# Fitting a minibinder to a Panacea domain protein

A tyrosine near the target's C-terminal end offered a binder both an aromatic ring to lean on and a hydroxyl for hydrogen bonding. The target was an antitoxin SocA-like Panacea domain-containing protein, and the binder had 71 residues. All structures and binding outcomes here were computed, with nothing measured in the lab.

Target sequence: MIPYQKEKIENAICFFAYEHMKKTRQPLYQTFLYKYLAFLDFEILKETGRPSLGLSYKAMEHGPVPMEIYGKLHEWKSPCFAYTEGQENKKTIQPKGKPNLDYFSQKEIKQMHRLIEIYAKNYIPARLISDASHQDIIAWRKTWNKCHNGMIDYSAEFNDNLLKKKEEELTYPEESYLIYRALGT

Starting binder: MDREATKEALRFMLQDPDFPKKYVEKAIEALEDGESIEEVFASLVLVIDFGDSESEFFREFARARLREIRA

Folding the sequences together gives this model.
Amino acid sequence: MIPYQKEKIENAICFFAYEHMKKTRQPLYQTFLYKYLAFLDFEILKETGRPSLGLSYKAMEHGPVPMEIYGKLHEWKSPCFAYTEGQENKKTIQPKGKPNLDYFSQKEIKQMHRLIEIYAKNYIPARLISDASHQDIIAWRKTWNKCHNGMIDYSAEFNDNLLKKKEEELTYPEESYLIYRALGT
Amino acid sequence: MDREATKEALRFMLQDPDFPKKYVEKAIEALEDGESIEEVFASLVLVIDFGDSESEFFREFARARLREIRA
């Protein structure tokens, strides 16, 4: 369990809502938020061997969906963000101020900004973002192909032989993931 | 490494943006409150990136922990 995980998640949501609004002048849709969170977790996992937020994902048709958040933001009382439901079931997220970035390393902060640079545009089709998650997140593809809507094991992002590798054969992210897995339970 | 040396190393890390400030501050507080060095570091390894870290301290700790886990 990541220490202060709830607070870290709340400030990540705040970051994406704040920066998305700043760049696009439009509020962040709930389904768009799911993509930001998934890309952050899996990209940091790939690079460092540990997920940034440690959310639990289902491999759904349009990409990984964080189960702690899915269908629960309407009742989530947070000092960091607000949920709004408008006309035609438009579900959006607003920041309640600036995010507290003290929960994040510079590498994580750079990744969150990179995701804003890539995806926070006035007009981007939802299909384009879904396709990107299918291409870029190996664990999603492996899980979806084995069992639609299955829970994603973070280990699926790495080589299938991970647990059998000798110490000298481990890449840095693989080594770090094994430590994370053993201590995070 | 003794508790005072460990706290000093963590204070150095507060100056480095590669480490998330909140977690380093909490680690120092935990040591001051009497928690074991091993427990504090086991928590930090969940949030600290060791690969490109300039801190030999954390690199050595991470590798030692992995060897113990796999032994």
């Amino acid at each position: 369990m990541i220490p202060y995980q709830k607070e870290k998640i709340e400030n990540a949501i705040c970051f994406f809502a704040y920066e998305h609004m700043k760049k696009t002048r439009q509020p962040l849709y709930q389904t768009f938020l799911y993509k930001y969170l998934a890309f952050l977790d899996f990209e940091i996992l790939k690079e460092t061997g540990r997920p940034s937020l440690g959310l639990s994902y289902k491999a759904m048709e349009h990409g990984p969906v964080p189960m702690e958040i899915y269908g629960k933001l309407h009742e989530w009382k947070s000092p960091c963000f607000a949920y709004t439901e408008g006309q035609e079931n438009k579900k959006t997220i607003q920041p309640k101020g600036k995010p507290n970035l003290d929960y994040f390393s510079q590498k994580e902060i750079k990744q969150m900004h990179r995701l804003i640079e890539i995806y926070a545009k006035n007009y981007i089709p939802a299909r384009l973002i879904s396709d990107a998650s299918h291409q870029d997140i190996i664990a999603w593809r492996k899980t979806w192909n084995k069992c639609h809507n299955g829970m994603i094991d973070y280990s699926a992002e790495f080589n299938d032989n991970l647990l059998k590798k000798k110490e000298e054969e481990l890449t840095y992210p693989e080594e770090s993931y094994l430590i994370y897995r053993a201590l995070g339970t | 490494m003794d508790r005072e040396a460990t706290k000093e190393a963590l204070r150095f890390m507060l100056q480095d943006p590669d480490f998330p400030k909140k977690y380093v501050e909490k680690a120092i507080e935990a040591l001051e409150d009497g928690e074991s060095i091993e427990e504090v570091f086991a928590s930090l390894v969940l949030v600290i990136d060791f690969g490109d870290s300039e801190s030999e301290f954390f690199r050595e700790f991470a590798r030692a922990r992995l060897r113990e886990i796999r032994a």

That tyrosine, Tyr172, hydrogen-bonded to the binder's Asp49 and to the backbone of its Phe50 and Gly51, in the loop after helix 3. Each design mutated the incumbent, the best binder so far, and was compared with it.

## 1. Tyr23His + Val45Leu

With Tyr23His + Val45Leu, the binder was predicted to hold the target more avidly. In helix 2, histidine kept tyrosine's hydrogen bond to the target's Pro3 backbone and its contacts with Tyr4 and Tyr103, while adding Lys8. In helix 3, leucine reached beyond the target's Ile179 to Leu183, plausibly covering more hydrophobic surface. Either could have helped, and both were carried forward.

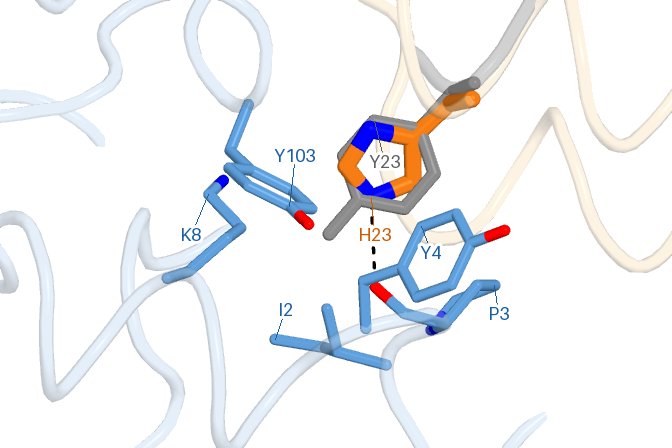
Tyr23His beside the target's Pro3, Tyr4, Lys8 and Tyr103, with the old side chain gray, the new one orange and target residues blue. Here and below, any dashes link polar atoms that lie close in one sampled model; the text goes by what most predictions agree on, which may be fewer bonds.

## 2. Lys26Ala + Ile48Val

Predicted affinity following Lys26Ala + Ile48Val decreased relative to the incumbent. Lys26, in helix 2, had rested against the target's Pro3 and Tyr4, whereas alanine reached only Tyr4. Loop residue 48 kept its backbone hydrogen bond to the target's Arg50, but binder Phe50 lost its bond to Tyr172. Either shortening could have loosened the fit.

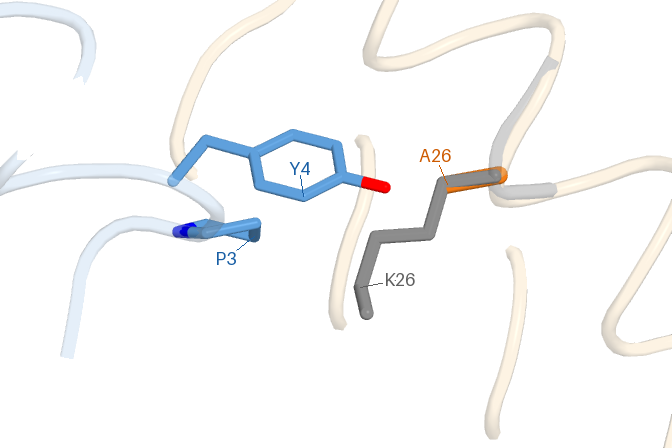
Lys26Ala beside the target's Pro3 and Tyr4.

## 3. Ile48Tyr + Leu66Pro

Benchmarked against the incumbent, Ile48Tyr + Leu66Pro ranked far lower for predicted binding. Leu66, in helix 4, had nestled among the target's Glu175, Leu178 and Ile179; proline merely grazed Ala182. Proline also lacks the amide hydrogen a helix needs, making it the likelier culprit. Tyr48 kept the backbone bond to the target's Arg50, although binder Phe50 lost touch with Tyr172.

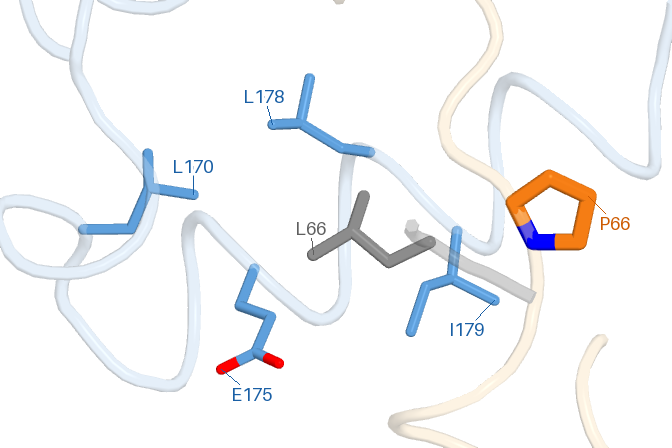
Leu66Pro near the target's Glu175, Leu178 and Ile179.

## 4. Lys22Ala + Lys26Gly

With Lys22Ala + Lys26Gly, the binder was expected to bind less tightly. In helix 2, Ala22 kept the backbone hydrogen bond to the target's Asp102 but lost Tyr4, and Gly26 gave up Pro3 and only skimmed Tyr4. The lysines' carbon chains had probably served as packing surfaces, and glycine may also have destabilized the helix.

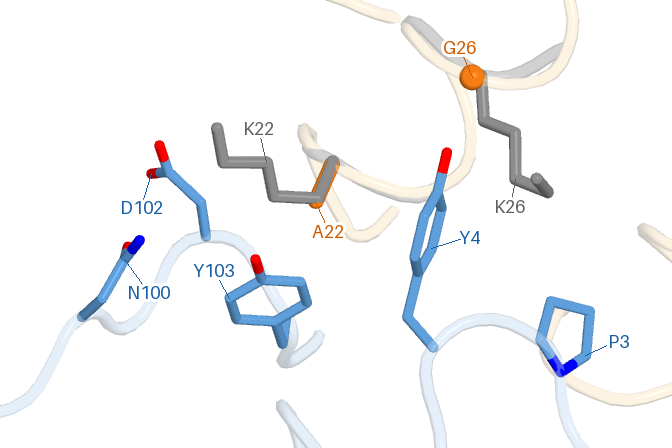
Lys22Ala + Lys26Gly near the target's Pro3, Tyr4, Asp102 and Tyr103.

## 5. Leu45Ser + Ile69Leu

I'd call Leu45Ser + Ile69Leu a predicted loser for binding. Small, polar serine scarcely reached the target's Ile179 and Leu183, which leucine had covered. Residue 69, in helix 4, met the target's Ala182 before and after, so lost hydrophobic contact at 45 seemed the better explanation.

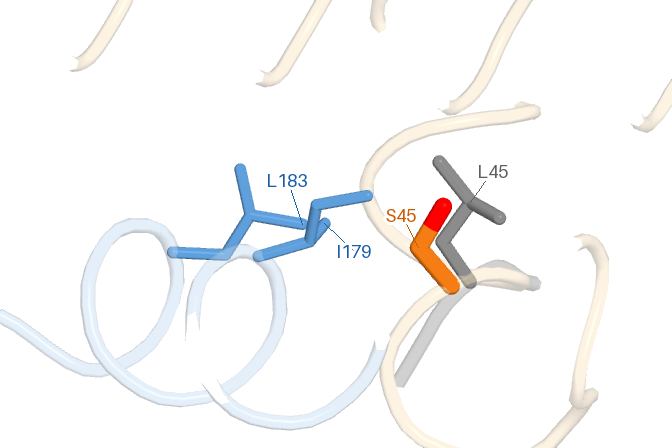
Leu45Ser facing the target's Ile179 and Leu183.

## 6. Lys22Leu + Phe50Ile

With Lys22Leu + Phe50Ile, the modelled binder held the target about as well as before. Leu22 preserved lysine's contacts with the target's Tyr4, Asp102 and Tyr103, suggesting that charge was dispensable there. Ile50 retained the target's Tyr172 but let go of Ser176 and Ile179. The incumbent stayed.

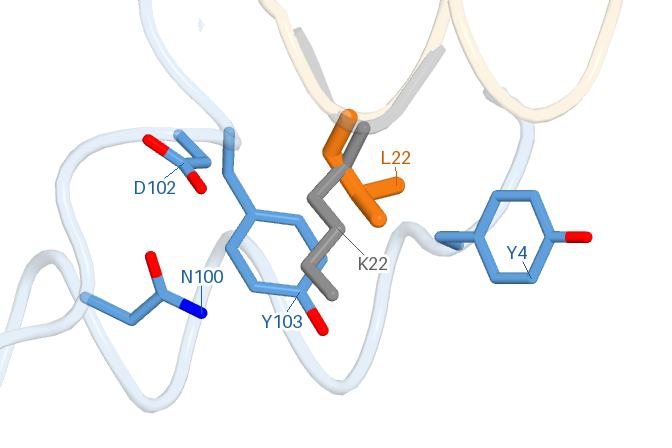
Lys22Leu among the target's Tyr4, Asp102 and Tyr103.

## 7. Asp49Trp + Arg67Lys

Computed affinity fell following Asp49Trp + Arg67Lys. Tryptophan lay against the target's Thr48, Lys107, Tyr172 and Pro173, but forfeited aspartate's salt bridge to Lys107 and hydrogen bond to Tyr172. In helix 4, Lys67 still touched the target's Glu167 without arginine's salt bridge. Added bulk apparently could not replace these polar links.

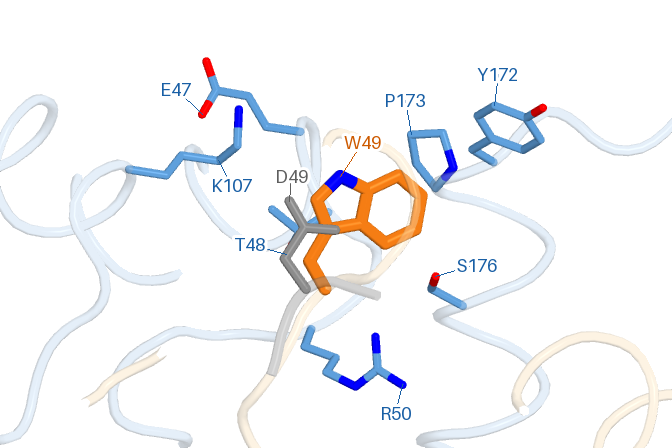
Asp49Trp near the target's Thr48, Lys107, Tyr172 and Pro173.

## 8. Phe50Gln + Ile69Val

Set against the incumbent, Phe50Gln + Ile69Val ranked higher for predicted binding. Phenylalanine had touched the target's Tyr172, Ser176 and Ile179, hydrogen-bonding only through its backbone. Glutamine, whose amide both donates and accepts, bonded to the target's Arg50, Tyr172 and Ser176. Binder Leu45 also gained a backbone bond to Arg50, while Val69 stayed against Ala182. The polar network was the likelier cause, though untested alone. Both mutations entered the incumbent.

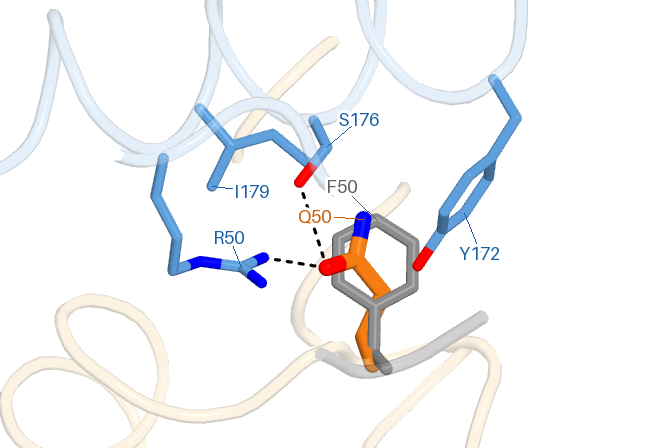
Phe50Gln among the target's Arg50, Tyr172, Ser176 and Ile179.

## 9. Phe19Tyr + Ala42Asn

With Phe19Tyr + Ala42Asn, weaker binding was expected. Loop residue 19 only brushed the target's Ser105 in either form. In helix 3, asparagine pressed against the target's Leu183, which alanine had hardly reached. A polar amide may have suited that greasy neighbor poorly, and asparagine is also a weaker helix former.

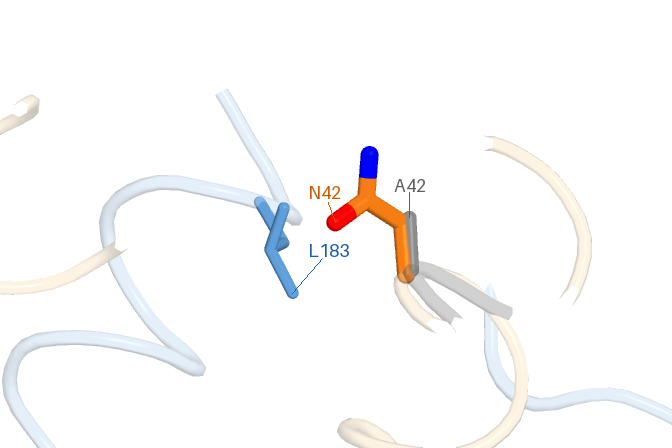
Ala42Asn beside the target's Leu183.

## 10. Ala62Arg + Leu66Phe

I'd count Ala62Arg + Leu66Phe as a loss for predicted binding. In helix 4, alanine had just grazed the target's Ile179; arginine lay against it and Tyr172, bridged to Glu175 and hydrogen-bonded to Ser176. Phe66 added the target's Glu167 and Leu170 to leucine's contacts. However, binder Gln50 lost its bond to the target's Arg50, and binder Asp49 its packing against Tyr172, so the larger residues may have disturbed the loop.

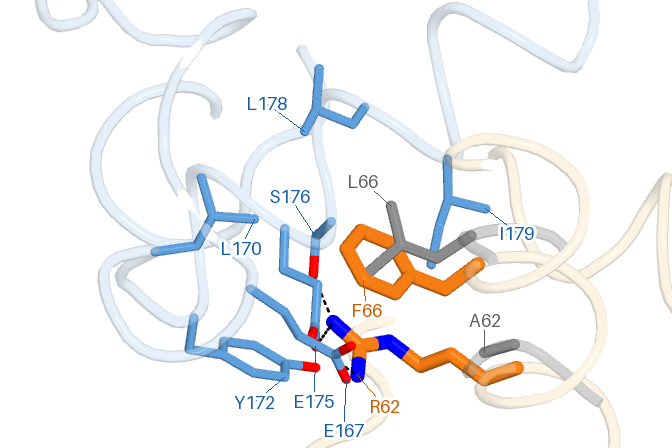
Ala62Arg + Leu66Phe near the target's Leu170, Tyr172, Glu175 and Ile179.

## 11. Asp49Glu + Ala62Arg

With Asp49Glu + Ala62Arg, the modelled binder gripped less avidly. The longer glutamate traded aspartate's bonds to the target's Lys107 and Tyr172 for Arg50 and Ser105, and approached the like-charged Glu108. Arg62 met only Ile179 this time. Binder residues 45 and 48 lost their backbone bonds to Arg50, suggesting that reach mattered at 49 as well as charge.

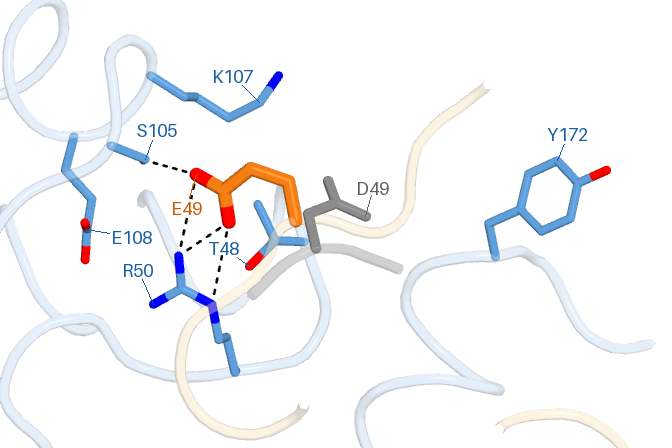
Asp49Glu near the target's Arg50, Ser105, Lys107 and Glu108.

## 12. Lys22Ala + Leu66Phe

Following Lys22Ala + Leu66Phe, predicted affinity dropped below the incumbent's. Ala22 kept lysine's target partners here, including Tyr4, and Phe66 again extended to the target's Glu167 and Leu170. The contacts did not explain the decline.

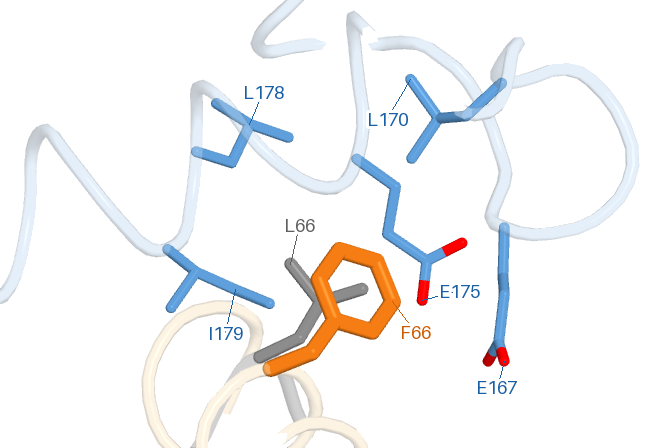
Leu66Phe among the target's Glu167, Leu170, Glu175, Leu178 and Ile179.

## 13. Arg67His + Arg70Asp

Compared with the incumbent, Arg67His + Arg70Asp ranked lower for predicted binding. His67 lost the salt bridge to the target's Glu167. Arg70, also in helix 4, had hydrogen-bonded to the target's Lys165 backbone and touched Leu178; aspartate did neither and placed negative charge near Glu167. That acidic neighbor probably favored the arginines.

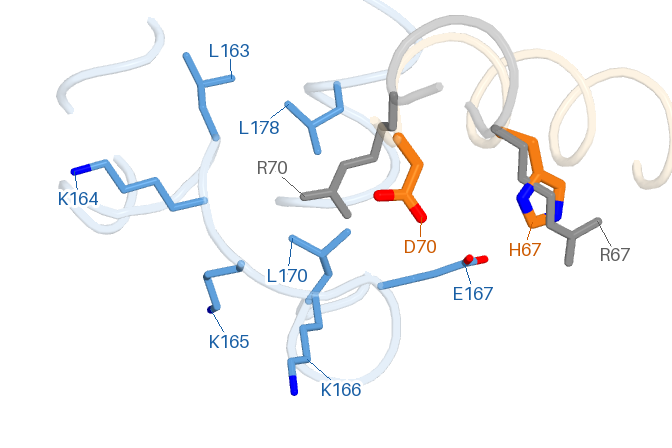
Arg67His + Arg70Asp near the target's Lys165, Glu167 and Leu178.

## 14. Leu45Phe + Asp52Phe

With Leu45Phe + Asp52Phe, the binder was expected to bind more loosely. Phe45 covered the target's Ile179 and Leu183 but lost the backbone bond to Arg50. In the loop, Phe52 abandoned aspartate's salt bridge to the target's Lys107 and found no lasting partner. Binder Gln50 also lost its bonds to Arg50 and Tyr172, so a disrupted polar network was a plausible cause.

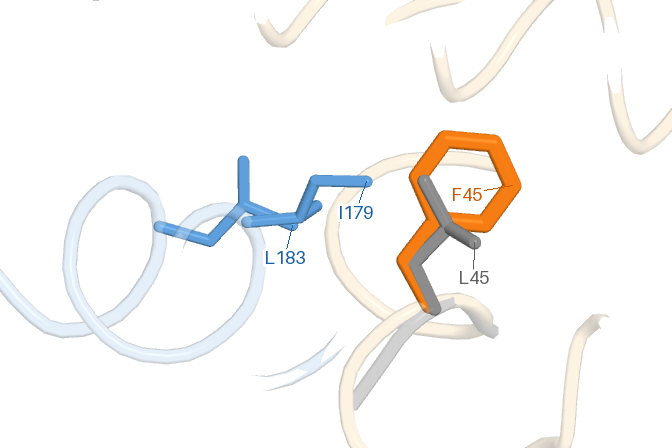
Leu45Phe facing the target's Ile179 and Leu183.

## 15. Pro17Thr + Ser43Leu

I'd call Pro17Thr + Ser43Leu a heavy loser for predicted binding. Pro17 had leaned on the target's Gln106 and shared a backbone hydrogen bond with it, whereas threonine made only glancing contact. Proline's rigidity may have held its loop in position. In helix 3, Leu43 met the target's Pro3 more fully than serine had, so crowding was also possible.

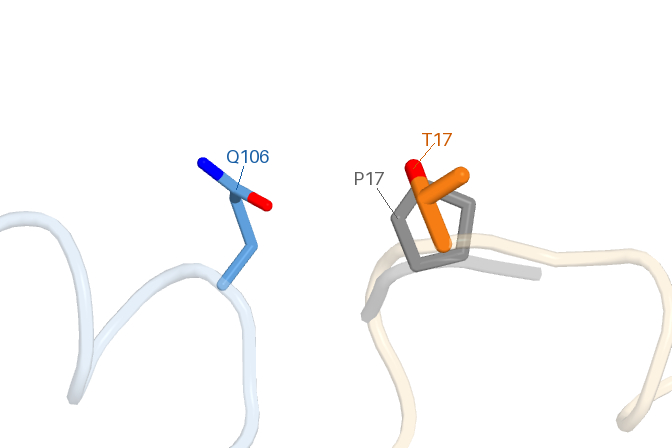
Pro17Thr beside the target's Gln106.

## 16. Ile48Met + Arg65Lys

With Ile48Met + Arg65Lys, the binder was predicted to hold on less avidly. Met48 preserved the backbone bond to the target's Arg50, although binder Leu45 lost its own. In helix 4, Arg65 had lain against the target's Leu183, while lysine only skimmed Ile179. Those lost contacts may have contributed.

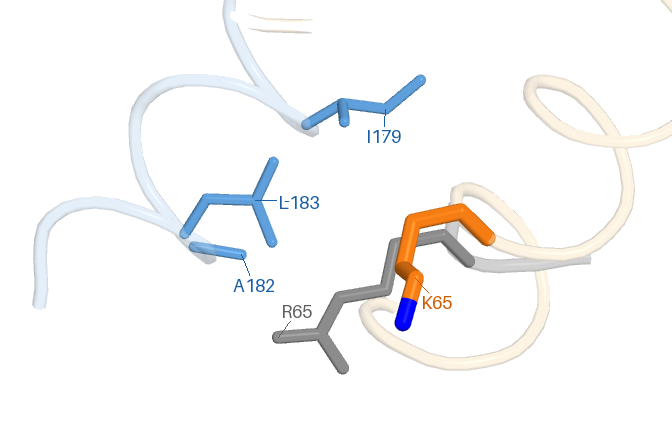
Arg65Lys near the target's Ile179, Ala182 and Leu183.

## What the target wanted

Design 8 was the best overall, carrying Tyr23His + Val45Leu + Phe50Gln + Ile69Val. Its predicted binding ranked far above the starting binder's, with a confidently modelled interface.

Final binder: MDREATKEALRFMLQDPDFPKKHVEKAIEALEDGESIEEVFASLLLVIDQGDSESEFFREFARARLREVRA

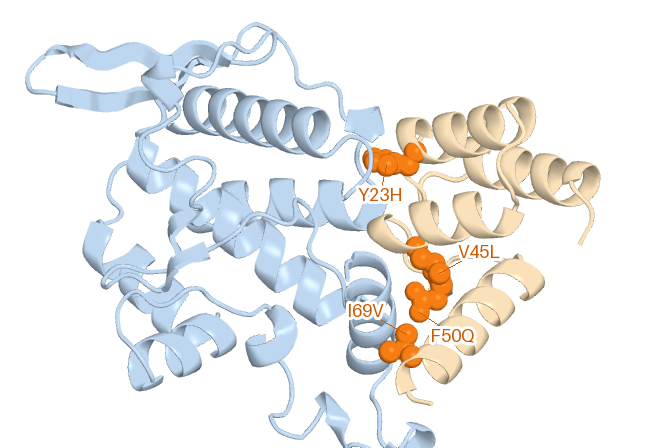
The final complex, with the target pale blue, the binder pale orange and side chains that differ from the start as orange spheres.

Because mutations came in pairs, these preferences remained inferences. Around the target's Arg50, Lys107, Tyr172 and Ser176, the predictions favored a polar binder loop, with short acids at 49 and 52 and glutamine at 50. Along the target's helix from Leu178 to Leu183, they favored moderately sized aliphatic residues: Leu45, Leu66 and Val69, alongside the unvaried Leu46. Arginines at 67 and 70 suited the target's Glu167 and Lys165 backbone.

Near the target's Pro3, Tyr4 and Tyr103, the predictions favored binder His23 and long side chains at 22 and 26, with Pro17 retained against Gln106. They disfavored proline within helix 4, serine at 45, aromatics at 49, 52 or 66, and an acid near the target's Glu167. Extra contacts were no guarantee of better predicted binding, particularly when the loop's hydrogen bonds were lost along the way.